The target is a rhodanese domain-containing protein from Hoeflea, and the binder is a nanobody. All structures and outcomes here are computed, so changes in binding are predictions rather than measurements.

Target sequence: MSQNHNQTSISPVDLANEPDRWIVIDVRKPTARLASGLAMPGAVWRHPFDAANWADAYRGMRVAVCCVHGHEVSQAVRGFMADTGIEAVIVEGGFEAWKAAGLPVTPVERADV

Starting nanobody: DVQLVESGGGLVQAGGSLRVSCAASGRTDSIYATGWFRQAPGKEREFVAAIDSSGRDTYYADSVKGRFTISRDSAKNTVYLQMNSLKPEDTAVYYCAAEVARSSYGSPFGGSKIYWGQGTQVTVSS

Predicted structure:
């Protein structure tokens, strides 16, 4: 029970099995996100270097933070959020591990129709 | 809303160079990344290069690294793709794309959208 409050990561499969328990925040750099053109369903994109300006909106929520590979960027964002009292984990292996597990992806919405 | 207009496409000999431009208008201050994609006949659209709004972060497809350079002129709201050492395989319609995120950081919800230009034809002859 207490170990869940110290959780720092979640696997893509576990996250996919609990879609209503987590708010997914995509923190891939804008160039990598545009290059992919794909996202995890329901994920909200937030600029990884701007967490001081957006993180407070997630107070009281359980958030899963996802970058490309689950390395420095998502760890830094998670650390910042945890230090300010927000329950945050990283998505293990990032967006690439999510795709490699065969989990659903969605195209980023096209606006110029 | 954002509008993107590509220009500078044309016919060029293999080994040559060409620069294409993407001029953005509208709510350009909401753009977080601008990039280039290309689509050759009978193939899927593929990523070429992207640059962030600051101009400092760039990202390239492996097939164009060392030959193509993306850059931006913030005063003109224009992104350039300098294409050097062109090959017949680079023949495609080149599309500009820009990603705009919803701006409300006070909400835990929101999304982004990608705006696309109409494309500019680049043809590389052998």

Residues are numbered sequentially along each chain, without antibody numbering. The nanobody's CDR1, CDR2 and framework meet the target's helix at Pro30 to Ala35. Its long CDR3 runs past the target's Arg46, reaches a second helix around Trp54, and lies along the loop from Val108 to Ala111. Each trial edits the incumbent, the best design so far, and is judged against it. Edited residues are always the binder's.

Problem: Trial 1 combines Ala33 to Val in CDR1 with Tyr105 to Ser and Ser112 to Asp in CDR3. Ala33 touches the target's Pro30 and Leu34, Tyr105 its Arg46, Asp50, Asn53 and Trp54, and Ser112 hydrogen-bonds to its Arg33. What follows?

Solution: Predicted binding is much weaker. Val33 adds the target's Thr31, but Ser105 holds no steady contact and Asp112 loses the hydrogen bond. Either loss could contribute.

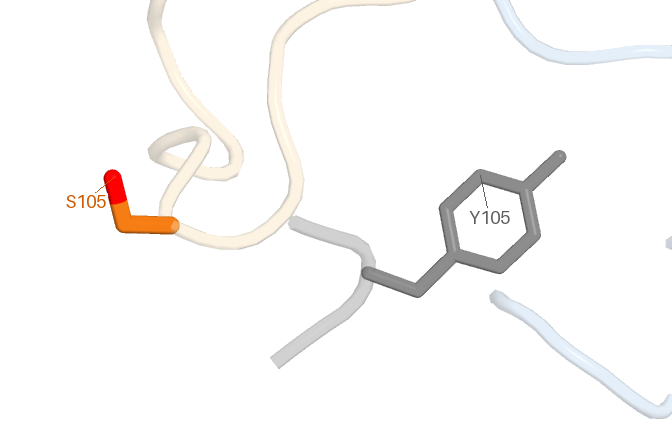
Tyr105 to Ser, with the old binder laid onto the new pose, the old side chain gray and the new orange; target residues, blue in close-ups, are too distant to appear. These views use one predicted model apiece and draw its polar contacts as dashes; the text goes by what most predictions agree on, which may be fewer bonds.

Problem: Trial 2 changes Asp57 to Tyr in CDR2, where the aspartate hydrogen-bonds to the target's Thr31. How does the ring fare?

Solution: The edit is predicted to weaken binding. Tyr57 rests against the target's Phe49, which apparently does not repay the lost hydrogen bond.

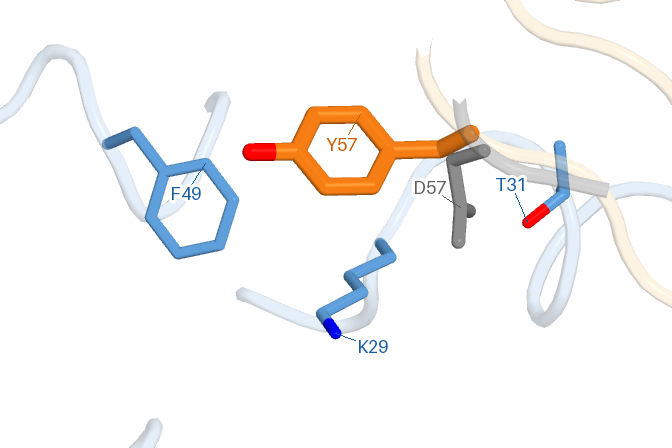
Asp57 to Tyr, with target Lys29, Thr31 and Phe49.

Problem: Trial 3 makes Gly35 to Asp in CDR1, plus Ser107 to Asn and Pro108 to Arg in CDR3. Gly35 grazes the target's Leu34, Ser107 forms a backbone hydrogen bond to its Arg46, and Pro108 sits against its Ala57, Tyr58 and Met61. What happens?

Solution: The set is predicted to be strongly deleterious. No reliable pose emerges, so the contacts cannot identify a cause.

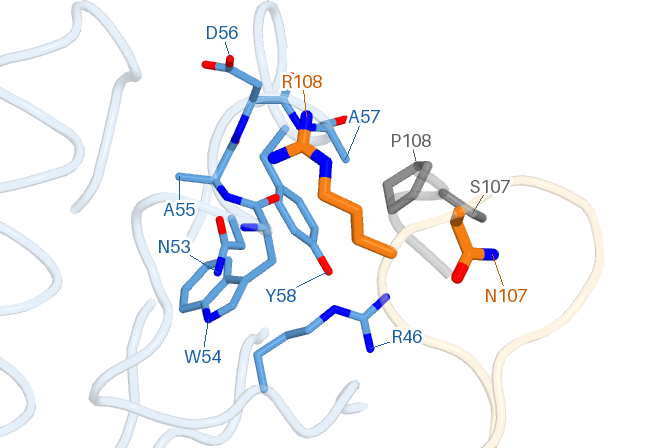
Pro108 to Arg and Ser107 to Asn, laid onto the earlier pose, with target Arg46 and Asn53 through Tyr58.

Problem: In CDR2, Ile51 only brushes the target's Thr31. What does Ile51 to Phe do in trial 4?

Solution: It is predicted to destabilize the complex greatly. Phe51 is just as marginal, so the contacts offer no explanation; the ring may disturb the nanobody's own packing.

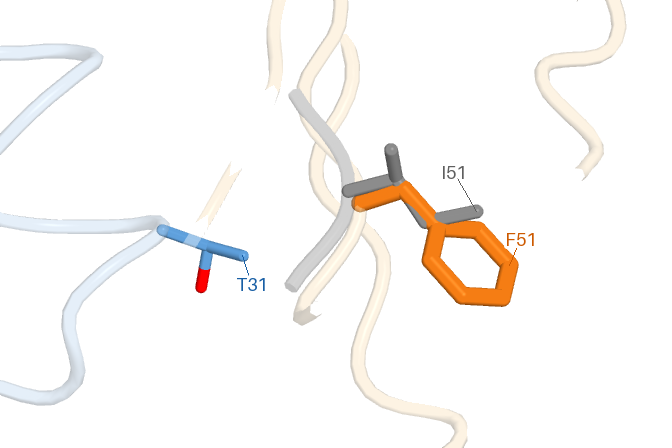
Ile51 to Phe, with target Thr31.

Problem: Trial 5 tries Ile114 to Thr in CDR3. The isoleucine nestles against the target's Leu34 and Val108 and pairs backbone to backbone with its Glu109 and Ala111. What is the effect?

Solution: Predicted binding is weaker. Thr114 touches only the target's Glu109, and the backbone pairing is gone. A smaller, more polar side chain probably suits this hydrophobic patch poorly.

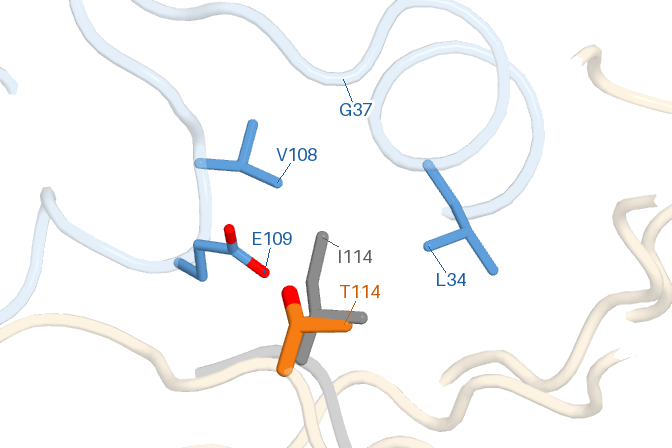
Ile114 to Thr, with target Leu34, Gly37, Val108 and Glu109.

Problem: Trial 6 joins Pro108 to Val, Phe109 to Ile and Ile114 to Val. Pro108 meets the target's Ala57, Tyr58 and Met61, Phe109 makes a backbone hydrogen bond to its Arg46, and Ile114 touches its Leu34 and Val108. How do these CDR3 swaps fare?

Solution: Together they are predicted to diminish binding. The binder's Val108 preserves proline's contacts, but Ile109 loses the hydrogen bond, and Val114 keeps its backbone pairing while falling short of the target's Val108. No single edit can be blamed.

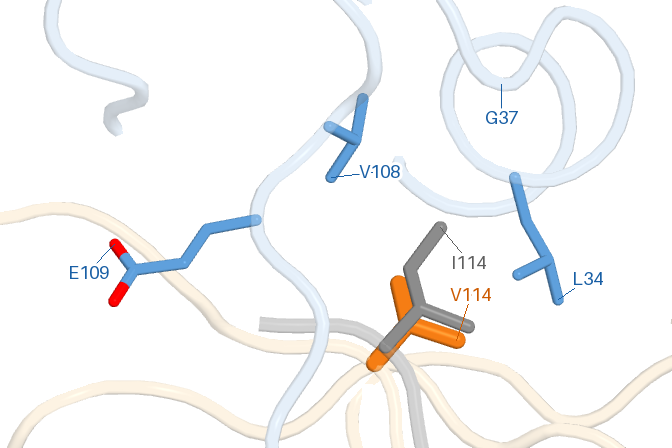
Ile114 to Val, with target Leu34, Gly37, Val108 and Glu109.

Problem: At the end of CDR3, Tyr115 leans on the target's Ala111. What comes of Tyr115 to Ile in trial 7?

Solution: The edit is predicted to be deleterious. Ile115 finds no lasting contact, suggesting that the ring's reach matters here.

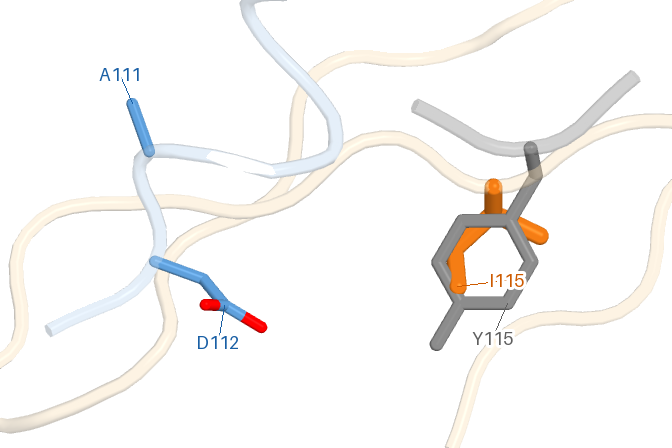
Tyr115 to Ile, with target Ala111 and Asp112.

Problem: Trial 8 makes Tyr59 to Asp in CDR2, where the ring covers the target's Thr31, Ala32 and Ala35. How does binding respond?

Solution: The swap is predicted to weaken binding. Asp59 only skims the target's Thr31 and Ala35. A short, charged group is probably a poor cover for this largely nonpolar helix face.

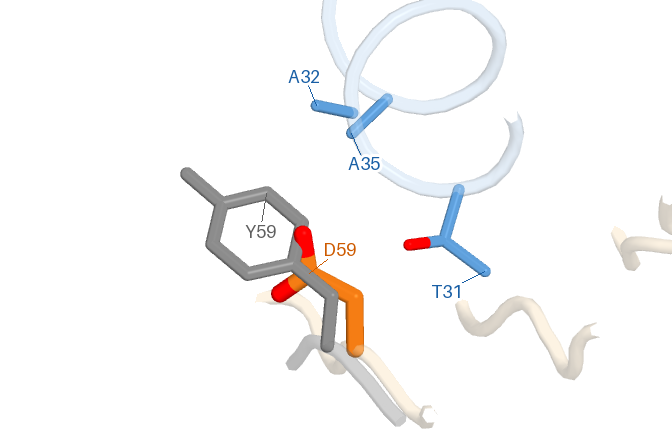
Tyr59 to Asp, with target Thr31, Ala32 and Ala35.

Problem: Ala50, in CDR2, sits against the target's Thr31. What does trial 9, Ala50 to Arg, bring?

Solution: Predicted binding is far weaker, and the complex cannot be modelled with confidence. Arginine may simply be too large for the space beside the helix.

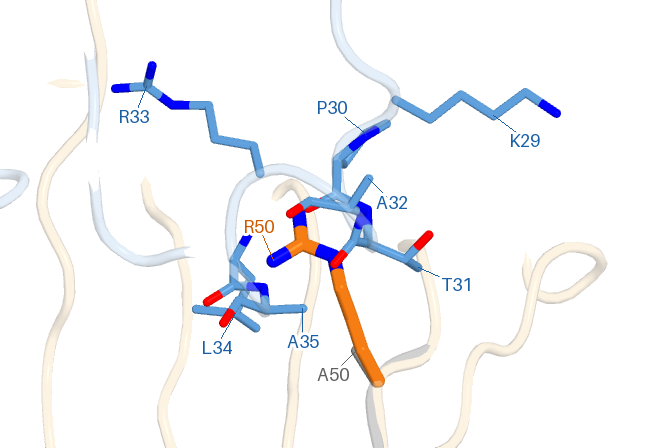
Ala50 to Arg, laid onto the earlier pose, with target Lys29 through Ala35.

Problem: Trial 10 makes Ser112 to Thr in CDR3, where the serine hydrogen-bonds to the target's Arg33. What difference does a methyl group make?

Solution: It is predicted to strengthen binding, and this variant becomes the incumbent. Thr112 keeps the hydrogen bond and also touches the target's Trp45, likely through the added methyl.

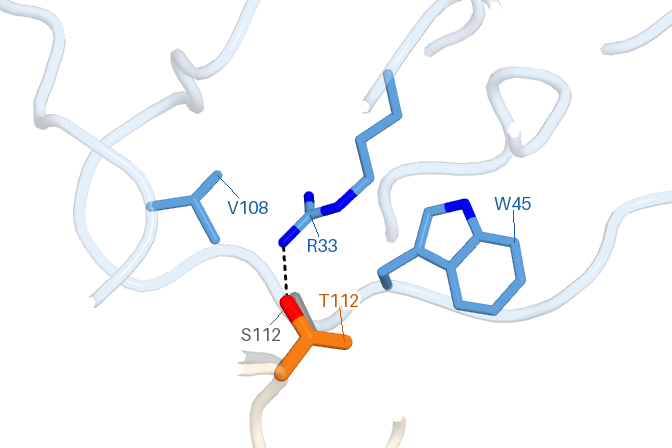
Ser112 to Thr, with target Arg33, Trp45 and Val108.

Problem: Trial 11 brings Ala33 to Asn and Thr34 to Val in CDR1, and Ser103 to Arg in CDR3. Ala33 contacts the target's Pro30 and Leu34, while Thr34 and Ser103 graze its Leu34 and Arg46, respectively. What results?

Solution: The trio is predicted to destabilize the complex. Asn33 adds a hydrogen bond to the backbone of the target's Pro30, Val34 stays marginal, and Arg103 has no stable partner. The binder's Tyr105 also loses the target's Asp50, which may outweigh the gain, though the responsible edit is unclear.

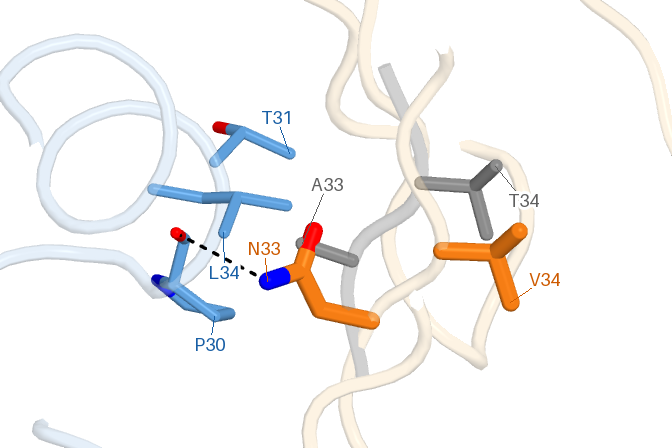
Ala33 to Asn and Thr34 to Val, with target Pro30, Thr31 and Leu34.

Problem: Trial 12 tests Ala33 to Val alone, where alanine meets the target's Pro30 and Leu34. What is the outcome?

Solution: The edit is predicted to be neutral, and the incumbent stays. Val33 additionally reaches the target's Thr31, to no evident benefit. Trial 1's loss therefore probably came from its other edits.

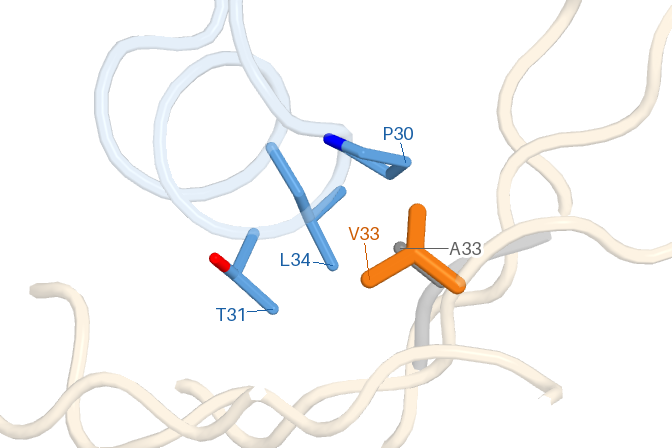
Ala33 to Val, with target Pro30, Thr31 and Leu34.

Problem: Trial 13 makes Asp57 to Asn, keeping the shape but not the charge of the residue that hydrogen-bonds to the target's Thr31. What follows?

Solution: This is predicted to diminish binding sharply. Asn57 merely brushes the target's Lys29 and Thr31. Both replacements at this position lose the hydrogen bond, suggesting a need for the carboxylate, perhaps helped by the nearby lysine's positive charge.

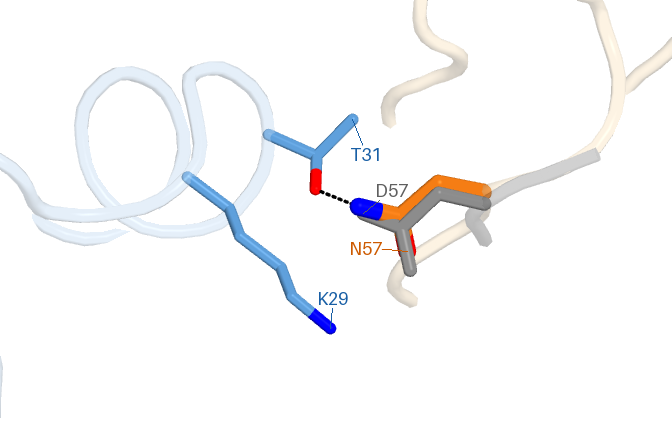
Asp57 to Asn, with target Lys29 and Thr31.

Problem: Gly111, in CDR3, has no steady contact with the target. How does Gly111 to Arg fare in trial 14?

Solution: It is predicted to boost binding and joins Thr112 in the incumbent. Arg111 only just reaches the target's Glu109, so the contacts explain little, though opposite charges may attract across the gap.

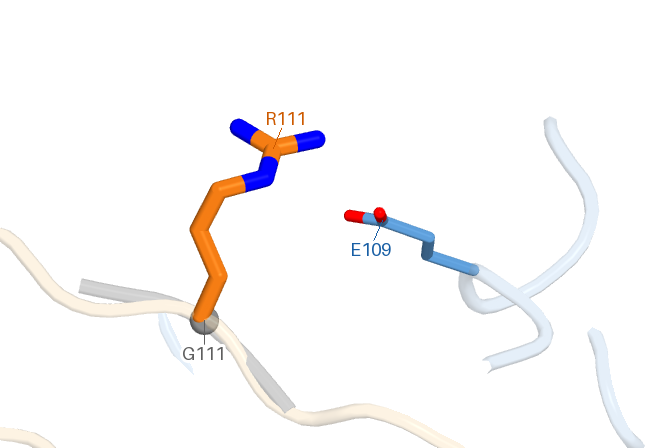
Gly111 to Arg, with target Glu109.

Problem: Trial 15 makes Tyr105 to Ser by itself. The tyrosine lies against the target's Arg46, Asp50, Asn53 and Trp54, hydrogen-bonding to Asp50. What happens?

Solution: Predicted binding is weaker. Ser105 keeps none of these contacts, and the binder's Thr112 slips off the target's Trp45. Serine has a hydroxyl but presumably lacks the reach and surface to fill this site.

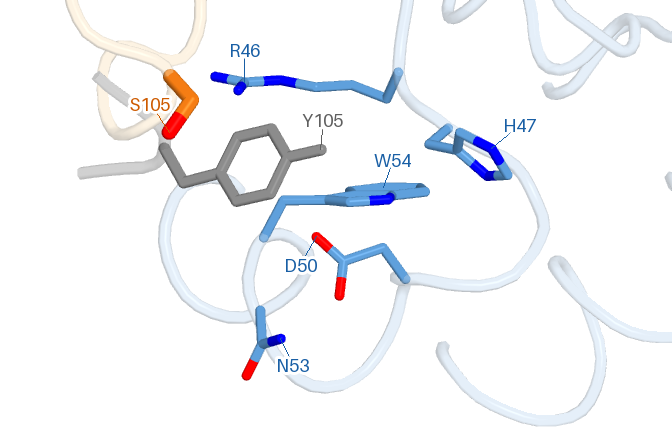
Tyr105 to Ser, with target Arg46, His47, Asp50, Asn53 and Trp54.

Problem: Trial 16 combines Tyr32 to Glu in CDR1 with Phe109 to Glu and Lys113 to Val in CDR3. In the incumbent, Tyr32 touches the target's Pro30, Trp45 and His47, and Phe109 skims its Ile23, Val44 and Arg46. Lys113 contacts its Ala111 and forms a salt bridge with its Glu109. What is the net effect?

Solution: The combination is predicted to be beneficial, and all three edits carry forward. Glu32 retains the target's Pro30 and Trp45, and Val113 lies along its Glu109, Arg110 and Ala111. The binder's Glu109, Ser103 and Ser104 gain backbone hydrogen bonds to the target's Arg46, while Gly110 pairs with the backbone of its Trp45. CDR3 may be better seated, but no edit can be credited alone.

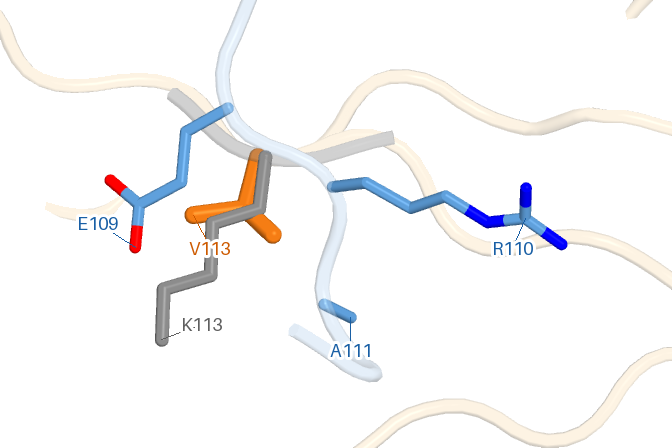
Lys113 to Val, with target Glu109, Arg110 and Ala111.

Problem: The binder's Arg111 now forms a salt bridge with the target's Glu109. What does trial 17, Arg111 to Gly, do?

Solution: The reversion is predicted to weaken binding. Gly111 makes no steady contact, and neighboring Gly110 loses its pairing with the target's Trp45. The binder's Arg102 takes up a salt bridge with the target's Glu109, apparently without compensating. Glycine's flexibility may also loosen the loop.

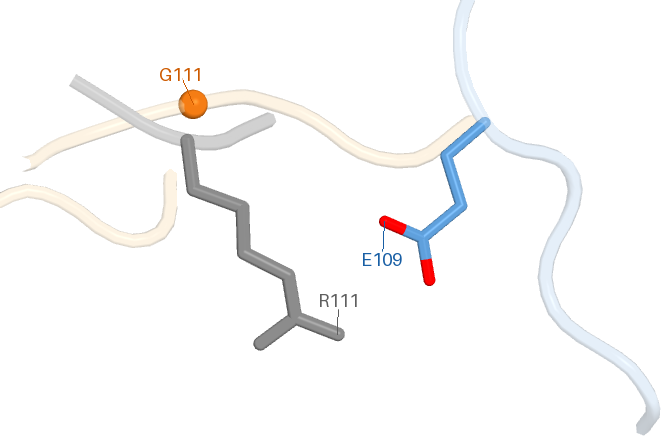
Arg111 to Gly, with target Glu109.

Problem: Trial 18 makes Thr112 to Ser, where threonine hydrogen-bonds to the target's Arg33 and touches its Trp45. How does it compare?

Solution: The edit is predicted to destabilize the complex. Ser112 keeps the hydrogen bond but loses the target's Trp45, and several CDR3 backbone hydrogen bonds disappear. As in trial 10, the methyl seems to help.

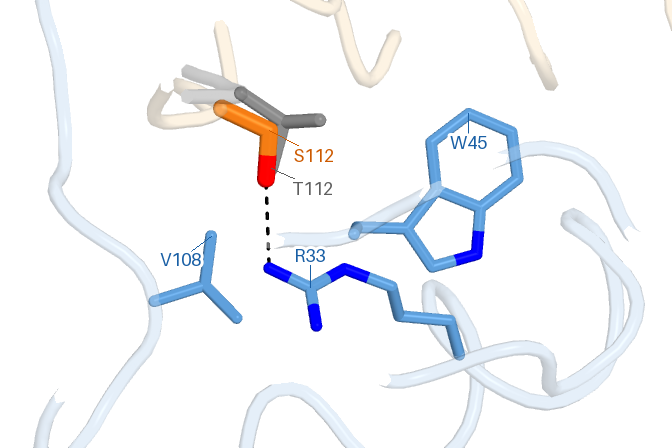
Thr112 to Ser, with target Arg33, Trp45 and Val108.

The best design is that of trial 16, carrying Tyr32 to Glu, Phe109 to Glu, Gly111 to Arg, Ser112 to Thr and Lys113 to Val. Its interface is modelled with confidence, and its predicted binding is far stronger than the starting design's.

Final nanobody: DVQLVESGGGLVQAGGSLRVSCAASGRTDSIEATGWFRQAPGKEREFVAAIDSSGRDTYYADSVKGRFTISRDSAKNTVYLQMNSLKPEDTAVYYCAAEVARSSYGSPEGRTVIYWGQGTQVTVSS

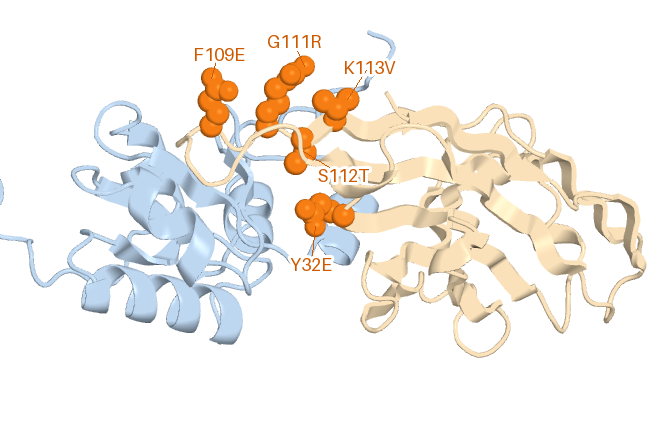
The final complex, with the target pale blue, the binder pale orange and side chains differing from the start as orange spheres.

Against the target's first helix, the predictions favor a binder with aspartate at 57 for Thr31, tyrosine at 59 and a small residue at 50; alanine and valine serve equally at 33. In CDR3, they favor tyrosine at 105 between the target's Arg46 and Trp54, arginine at 111 facing its Glu109, and threonine at 112 spanning its Arg33 and Trp45. Hydrophobic isoleucine at 114 suits the target's Leu34 and Val108, and tyrosine at 115 reaches its Ala111. The binder's Glu32, Glu109 and Val113 are supported only as a group.

The predictions disfavor added bulk at binder positions 50 and 51, losing the carboxylate at 57, and shrinking the side chains at 59, 105, 111, 112, 114 or 115.